Designing a minibinder against hydroxymyristoyl-ACP dehydratase

The target is hydroxymyristoyl-ACP dehydratase from Burkholderiaceae.

Target sequence: MMTVTGGARCVIRDTVDASHAAIPGHFPGHPVVPAVVLLERVSRAVAQSYAGAAITRIEHVKFVEVLRPGEPFEIVLSIDDDIVSFQCAKDAGSLFASGRLRAEVNAA

Starting binder sequence: SELEKYIEYAKEEIRALLKMPLVREALKRQGVTRFKVEAEDGGVTIAFPRDPKKDGPPIYFFDFGLPFNSSEDIEEAIKELTKEVEELLEEQ

Predicted complex (target, then binder):
């Protein structure tokens, strides 16, 4: 039971390198990935998974755990029409971020 | 102190999030004029509730998950983060 209307689940594996421009100054001795960087990575994942789609609205987002530079994580996208749900999880499968977005779909 | 470090981290992240155009437009579009800073098991939650005319979950929900072990630490974190969010919502 599948539709052809763009309902898709995409998994993107990512990491934020310690050399990322937003990491320096985000706490001596305690490097963390800021939530804004995570949102930028989600935006990139959406564009890559959905032919140039751009996020146009945030409905809600939740961040429940810090991500350290170098920690691998997955961005799981569920895309249905213009609705994008995302979940970010570390290797053990625990969610550290999630949300619901709207994206503008670019037709080929 | 350890507590002061965690509070400063939370303030920095709140500042960065509220400066994002998508976040600012979302709060503006939904008419968000209030927020909540509450203690939960394992940390402090900052939430921007939905239009109060509708029942339902918050439209925007920022949960930092910062652990605090004493009621005094939790009260200080709530106070400091509440002040920061108030200042940011009053600014352009």
């Amino acid at each position: 039971m599948m539709t052809v209307t763009g309902g898709a689940r995409c998994v993107i594996r990512d990491t934020v390198d310690a050399s990322h421009a937003a990491i320096p100054g985000h706490f001596p001795g305690h490097p963390v990935v800021p939530a804004v960087v995570l949102l930028e990575r989600v935006s990139r994942a959406v564009a890559q998974s959905y032919a140039g789609a751009a996020i146009t609205r945030i409905e809600h987002v939740k961040f429940v755990e810090v991500l350290r530079p170098g920690e691998p994580f997955e961005i799981v996208l569920s895309i249905d029409d213009d609705i994008v749900s995302f979940q970010c999880a570390k290797d053990a499968g625990s969610l550290f971020a999630s949300g619901r977005l709207r994206a503008e779909v670019n037709a080929a | 102190s350890e507590l002061e470090k965690y509070i400063e981290y939370a303030k920095e992240e709140i500042r960065a999030l509220l400066k994002m155009p998508l976040v600012r437009e979302a709060l503006k579009r939904q008419g968000v004029t209030r927020f909540k800073v509450e203690a939960e098991d394992g940390g402090v939650t900052i939430a921007f509730p939905r239009d109060p005319k509708k029942d339902g979950p918050p439209i925007y929900f920022f949960d930092f998950g910062l652990p605090f072990n004493s009621s005094e630490d939790i009260e200080e974190a709530i106070k400091e983060l509440t002040k920061e969010v108030e200042e940011l919502l009053e600014e352009q």

Every structure and binding outcome described here is a computational prediction, not a measurement.

Step 1. What does Glu13Ile/Arg29Gln/Ile59Leu/Asp63Ala do to the starting design, the first baseline? Binder Glu13 hydrogen-bonds to the backbone of target Ala35, Arg29 lies against target Arg57, Ile59 grazes target Glu59 and His60, and Asp63 pairs backbones with target Phe63 while touching Val64.

Prediction: The variant ranks worse and has no reliable pose. Isoleucine cannot make Glu13's side-chain hydrogen bond, a possible cost, but the edits cannot be judged separately.

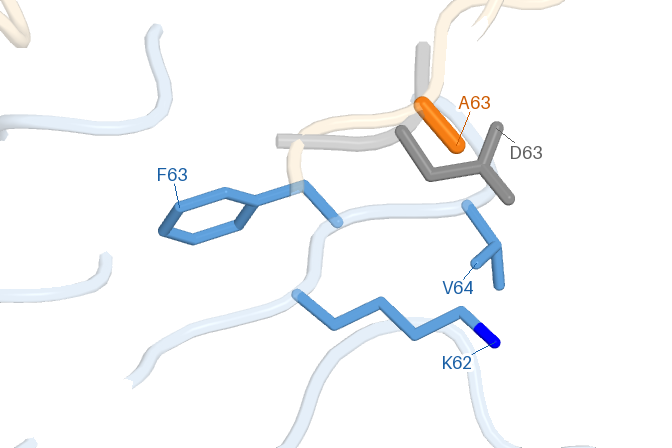
Asp63Ala overlaid on the baseline pose near target Lys62, Phe63 and Val64, with the old side chain gray, the new one orange and target residues blue. In every panel, a dashed line is a polar contact in that particular model; the text counts only contacts that most of the models share.

Step 2. How does Glu8Phe/Glu13Leu fare? In the binder's first helix, Glu8 brushes target Phe27 and Glu13 bonds to the target's Ala35 backbone.

Prediction: It ranks far worse, and its placement is uncertain. Both hydrophobic replacements of Glu13 accompany a lost pose, suggesting that its polar group matters, though neither is tested alone.

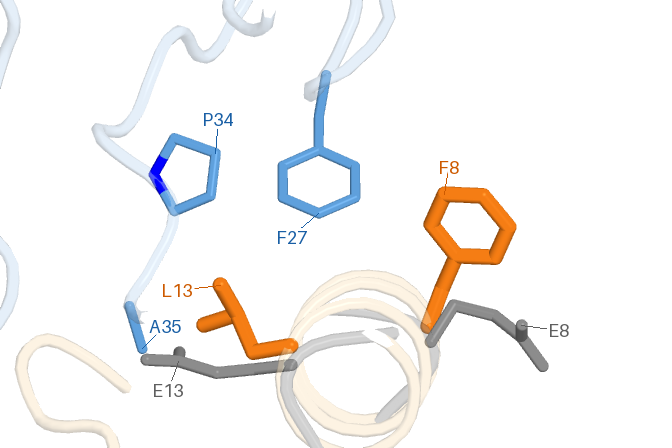
Glu13Leu and Glu8Phe beside target Phe27, Pro34 and Ala35.

Step 3. What about Glu12Phe, where the first helix rests against target Phe27?

Prediction: Predicted affinity is about the same, and Glu12 stays. The new ring meets target Pro34 instead, apparently trading one contact for another of similar value.

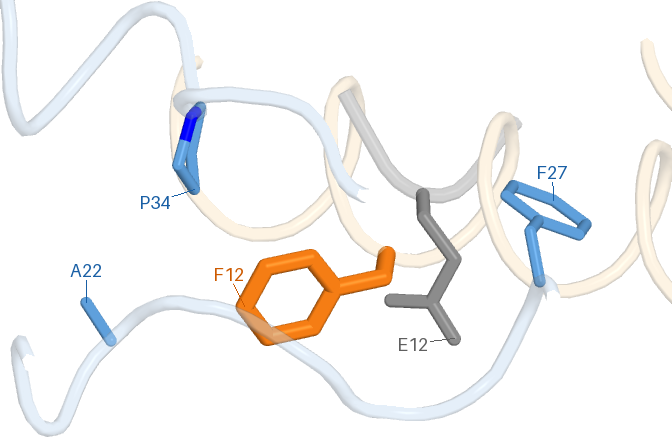
Glu12Phe with target Ala22, Phe27 and Pro34.

Step 4. What happens with Met20His? Binder Met20, in the loop after the first helix, sits against target Val36 and Leu39.

Prediction: This is a better predicted binder and becomes the baseline. His20 keeps Val36 but gives up Leu39, so the contacts do not explain the gain. A polar ring may suit a spot near the target's acidic Glu40.

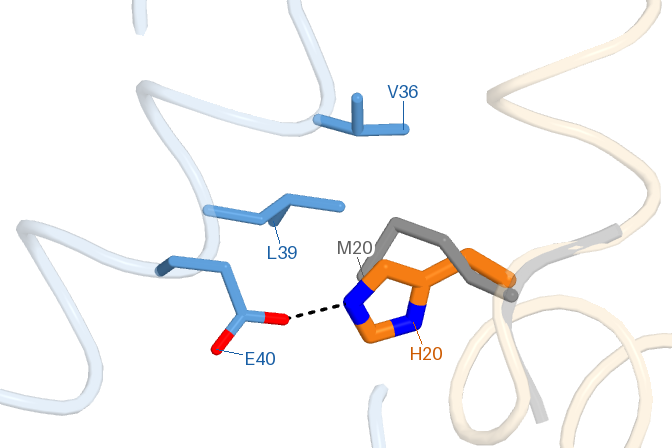
Met20His near target Val36, Leu39 and Glu40.

Step 5. What is the effect of Glu25Leu? In the baseline, Glu25 on the binder's second helix forms a salt bridge with target Arg57.

Prediction: The edit is predicted to weaken binding and is dropped. Leu25 finds no lasting contact, and binder Arg29 loses its hold on target Arg57 and the Ile58 backbone. The glutamate may help two arginines tolerate being neighbors.

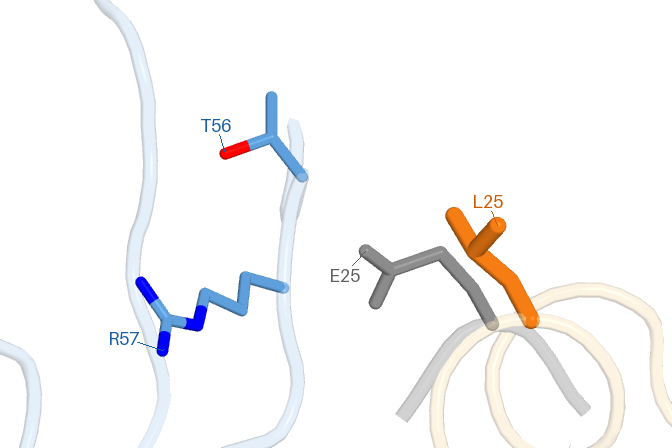
Glu25Leu beside target Thr56 and Arg57.

Step 6. How does Tyr6Glu/Arg29Glu compare? Binder Tyr6 leans on target Phe27, while Arg29 touches the like-charged target Arg57 and hydrogen-bonds to the Ile58 backbone.

Prediction: Predicted affinity is lower, so the baseline stands. Glu29 gains a salt bridge with target Arg57 but loses the backbone bond. Glu6 only skims target His30, and binder Tyr9 leaves target Val32. The new charge pair seems not to repay these losses, and either edit could be responsible.

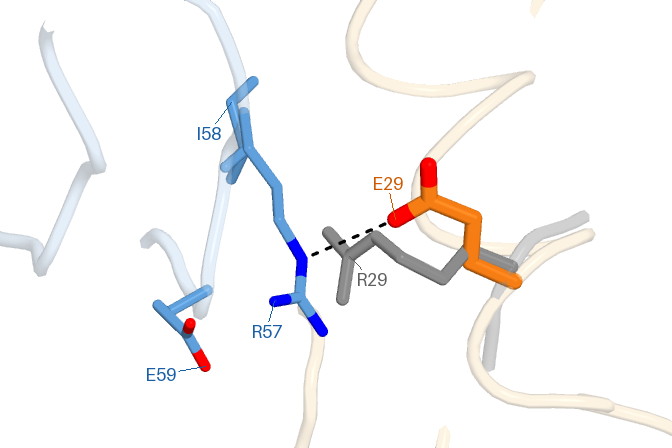
Arg29Glu with target Arg57, Ile58 and Glu59.

Step 7. What if Glu25Trp puts a large aromatic ring in place of the salt bridge to target Arg57?

Prediction: The result is a much poorer predicted binder. Trp25 does lie against Arg57, but binder Leu17, Leu22 and Arg29 lose target Phe63, Thr56 and Arg57, respectively. Like leucine, tryptophan lacks the negative charge, and its bulk may also unseat its neighbors.

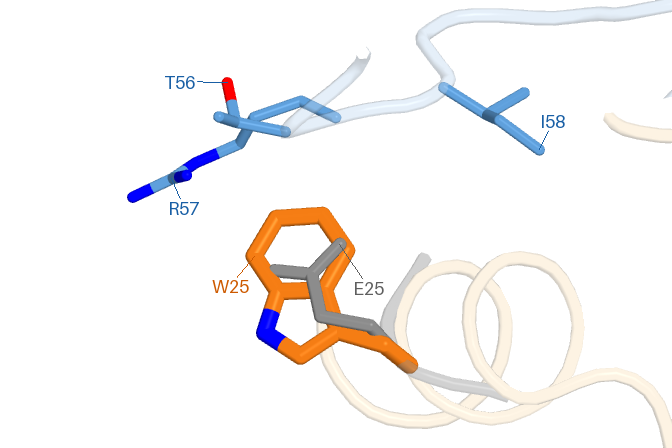
Glu25Trp near target Thr56, Arg57 and Ile58.

Step 8. Where does Leu22Val/Val23Ile/Gln30Asn/Asp63Ile lead? Binder Leu22 covers target Ile55, Thr56 and Ile58, and Val23 grazes target Leu39 and Ile58. Gln30 bonds to the target's Glu59 backbone, and Asp63 pairs with target Phe63 and touches Val64.

Prediction: The variant ranks far worse, with no dependable pose. The shorter Val22 and Asn30 may fall short of their partners, but no single edit is isolated.

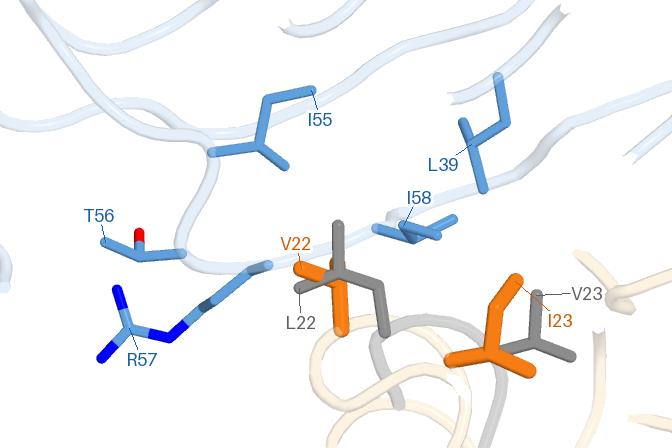
Leu22Val and Val23Ile with target Leu39 and Ile55 through Ile58.

Step 9. What comes of His20Phe/Glu25Lys/Ala26Met/Phe61Leu? Binder His20 touches target Val36, Glu25 bridges to target Arg57, Ala26 sits on target Ile58, and Phe61 skims target Val61 and Phe63.

Prediction: Predicted affinity is much lower. Phe20 reaches target Val36, Leu39 and Glu40, and Met26 spreads over target Ile55 through Ile58, while Lys25 and Leu61 make only glancing contacts. The pose shifts, bringing binder Arg50 near target Arg57. Added bulk may displace the binder, and the lost salt bridge may compound that.

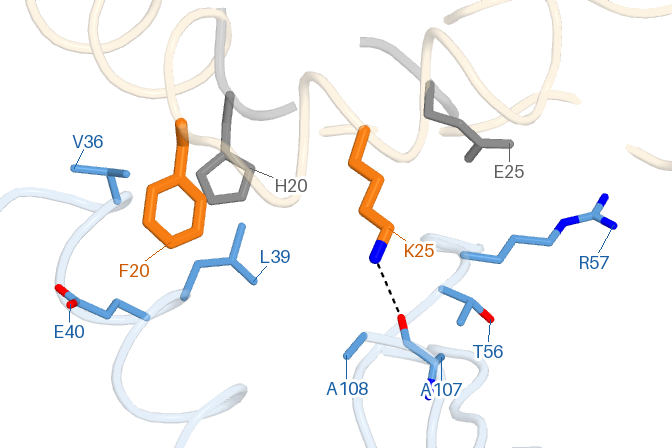
His20Phe and Glu25Lys with target Val36, Leu39, Glu40, Thr56, Arg57 and Ala108.

Step 10. What does Leu3Tyr/Ala16Leu/Phe61Ile/Gly65Val do? Ala16 in the first helix touches target Val36, Phe61 in the third strand skims target Val61 and Phe63, and binder Leu3 and Gly65 have no stable contacts.

Prediction: These edits are predicted to strengthen binding, and all enter the baseline. Leu16 spans target Pro34 and Val36, Ile61 grazes target Val61, and Tyr3 and Val65 still have no steady partner. In a shifted pose, binder Glu13 bonds to target His26, His20 meets target Glu40, and Val23 meets target Ile58. Binder Arg29 moves away from target Arg57's charge, while Tyr9 and Leu22 lose target Val32 and Thr56. Leucine filling a hydrophobic patch is a plausible reason, but the credit belongs to the group.

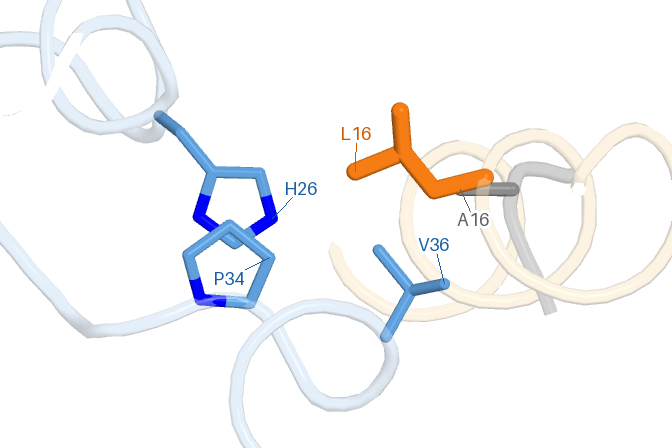
Ala16Leu beside target His26, Pro34 and Val36.

Step 11. How does Asp63Glu perform, given that binder Asp63 now only brushes target Ala35 and Phe63?

Prediction: It ranks worse and is not kept. Glu63 forms a salt bridge with target Lys62 and pairs backbones with Phe63. However, the pose moves, breaking the hydrogen bonds from binder Glu13 to target His26 and binder His20 to target Glu40. The rearrangement probably costs more than the bridge provides.

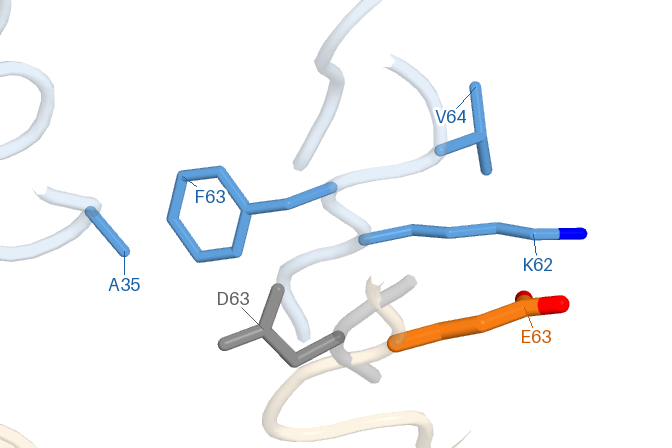
Asp63Glu with target Ala35, Lys62, Phe63 and Val64.

Step 12. What follows from Leu17Arg/Leu22Arg/Arg29Asp/Gln30Leu? Binder Leu17 contacts target Ala35 and Val36, and Leu22 contacts target Leu39 and Ile55. Arg29 and Gln30 hydrogen-bond to the target backbone at Thr56 and Ile58, respectively.

Prediction: This is a far poorer predicted binder, with no trustworthy pose. It puts charges against hydrophobic surface and removes backbone-binding side chains, and either could be enough.

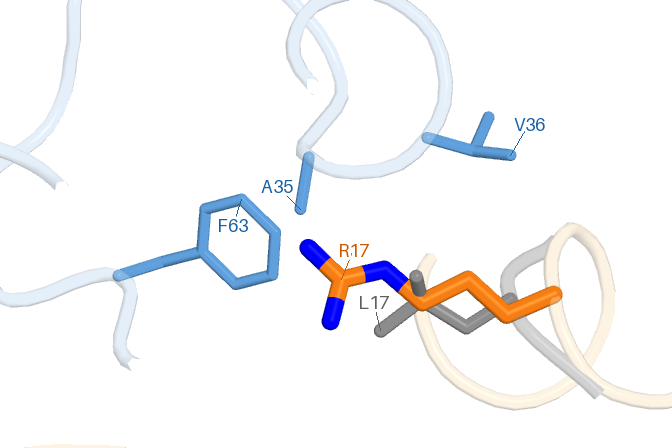
Leu17Arg overlaid on the baseline pose near target Ala35, Val36 and Phe63.

Step 13. What about Arg29Leu alone? Binder Arg29 rests on target Thr56 and bonds to its backbone.

Prediction: Predicted affinity falls sharply, and Arg29 stays. Leu29 has no lasting contact. Binder Asp63 regains its backbone pairing with target Phe63, but Glu13 and His20 lose their bonds to target His26 and Glu40. Arginine's long, hydrogen-donating side chain seems to position the whole binder, consistent with the poorer variants carrying glutamine, glutamate or aspartate here.

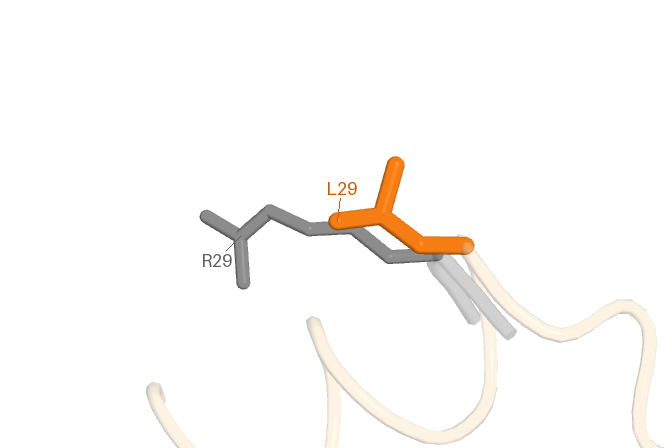
Arg29Leu with the old binder overlaid on the new pose, and no target residue near enough to draw.

Step 14. How does Leu17Ile/Phe64Met turn out? Binder Leu17 touches target Ala35 and Val36. Phe64, just past the third strand, pairs backbones with target Phe63 and lies against Val64.

Prediction: The pair ranks better and becomes the baseline. Ile17 touches target Val36 and Phe63, while Met64 keeps the contacts phenylalanine made. Isoleucine's branching may fit this hydrophobic surface better, though methionine could contribute too.

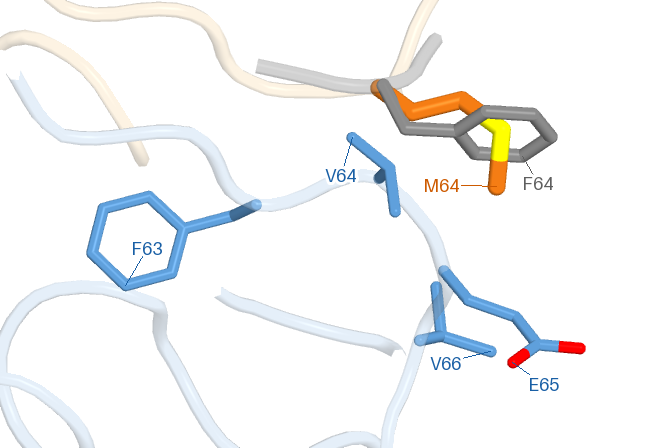
Phe64Met beside target Phe63, Val64, Glu65 and Val66.

Step 15. What does Lys5Arg/Glu25Lys do? Binder Lys5 grazes target His30, and Glu25 no longer has a steady partner.

Prediction: The edits are predicted to weaken binding greatly. Arg5 hydrogen-bonds to target His30, and Lys25 makes no stable contact. The pose shifts, separating binder Glu13, His20 and Val23 from target His26, Glu40 and Ile58. Glu25's charge may matter near target Arg57 even without a salt bridge, although Arg5 could also drive the shift.

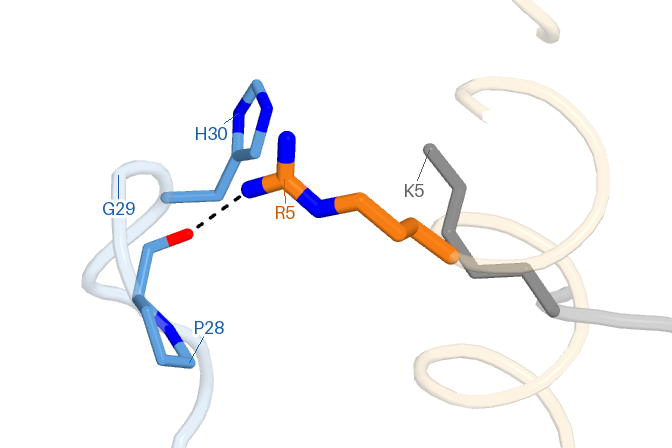
Lys5Arg near target Pro28, Gly29 and His30.

Step 16. How does Ile17Tyr/His20Ile/Leu22Arg/Ala26Asn compare? Binder Ile17 contacts target Val36 and Phe63, and His20 touches Val36 and bonds to target Glu40. Leu22 sits on target Ile55, and Ala26 on target Arg57 and Ile58.

Prediction: It ranks far worse and cannot be placed reliably. Larger, more polar residues probably fit these hydrophobic contacts badly, and Ile20 cannot bond to Glu40. Their separate effects are unknown.

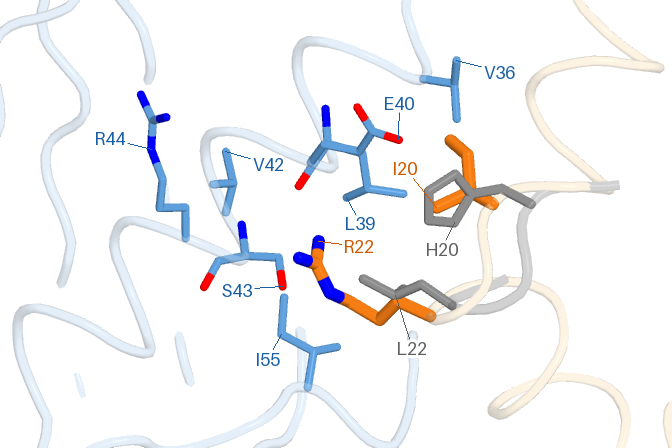
His20Ile and Leu22Arg overlaid on the baseline pose near target Val36, Leu39, Glu40, Ser43 and Ile55.

Step 17. What happens with Ile7Leu/Asp63Glu? Binder Ile7 has no stable target contact, and Asp63 skims target Ala35 and Phe63.

Prediction: Predicted affinity is essentially unchanged, so the baseline remains. Leu7 gains no contact, and Glu63 again bridges to target Lys62. That bridge brings no net benefit in either background, perhaps because it competes with water.

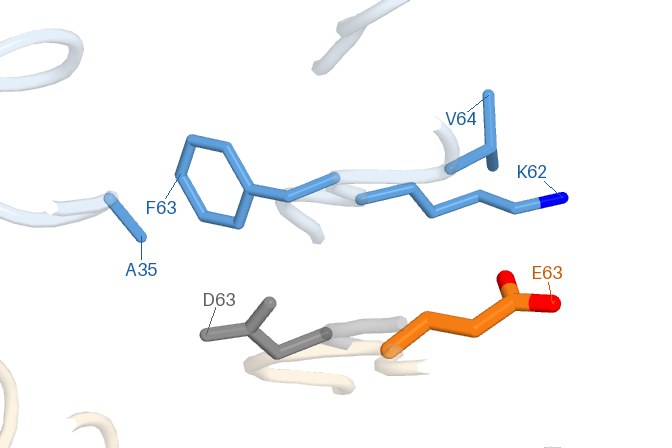
Asp63Glu near target Ala35, Lys62, Phe63 and Val64.

Step 18. What is the effect of Tyr9Leu, where the binder's first helix presses on target Phe27?

Prediction: Leucine makes a poorer predicted binder, and Tyr9 stays. Leu9 still touches Phe27, so no lost partner explains the drop. An aromatic ring may simply cover it better.

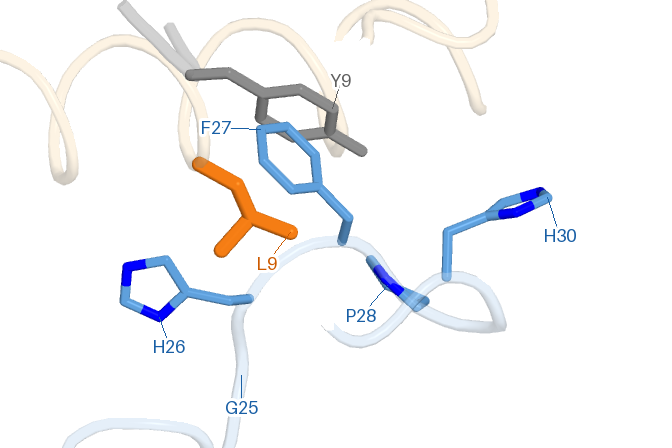
Tyr9Leu with target His26, Phe27, Pro28 and His30.

The best design is the one from step 14, carrying Leu3Tyr/Ala16Leu/Leu17Ile/Met20His/Phe61Ile/Phe64Met/Gly65Val. It ranks far better than the start, and its interface is predicted with confidence.

Final binder sequence: SEYEKYIEYAKEEIRLILKHPLVREALKRQGVTRFKVEAEDGGVTIAFPRDPKKDGPPIYIFDMVLPFNSSEDIEEAIKELTKEVEELLEEQ

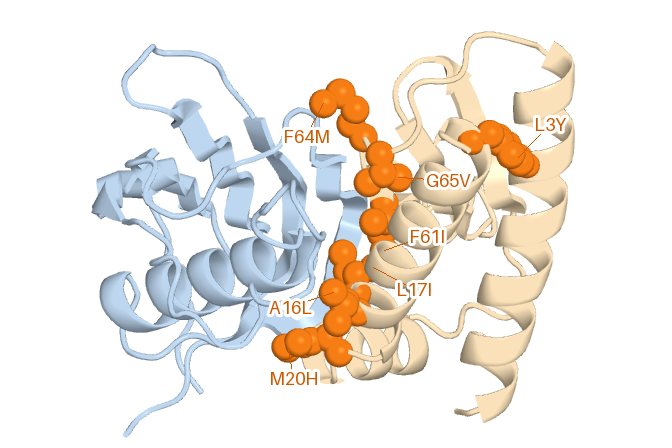
The final complex, with the target pale blue, the binder pale orange and side chains that differ from the start as orange spheres.

What does this target want from a binder? Along the first helix, the predictions favor aromatic Tyr9 against target Phe27 and aliphatic Leu16 and Ile17 over target Pro34, Val36 and Phe63. Polar residues flank that patch: binder Glu13 bonds to target His26 and the Ala35 backbone, and binder His20 to target Glu40.

On the second helix, they favor hydrophobic Leu22, Val23 and small Ala26 against target Ile55 and Ile58, with Arg29 and Gln30 bonding to the target backbone and Glu25 staying acidic. Binder Tyr60, Phe62 and Met64 pair backbones with target Glu59, Val61 and Phe63, and binder Arg50 bridges to Glu59. The evidence is firmest for binder positions 9, 20, 25 and 29, where single edits change the ranking, while the strand pairing is mostly inferred from the modelled structure.

The predictions disfavor charge or excess bulk on the hydrophobic patches, and hydrophobic replacements for the binder's hydrogen-bonding side chains. They also warn against valuing a new contact in isolation: salt bridges to target Arg57 or Lys62 bring no predicted gain when contacts elsewhere are lost.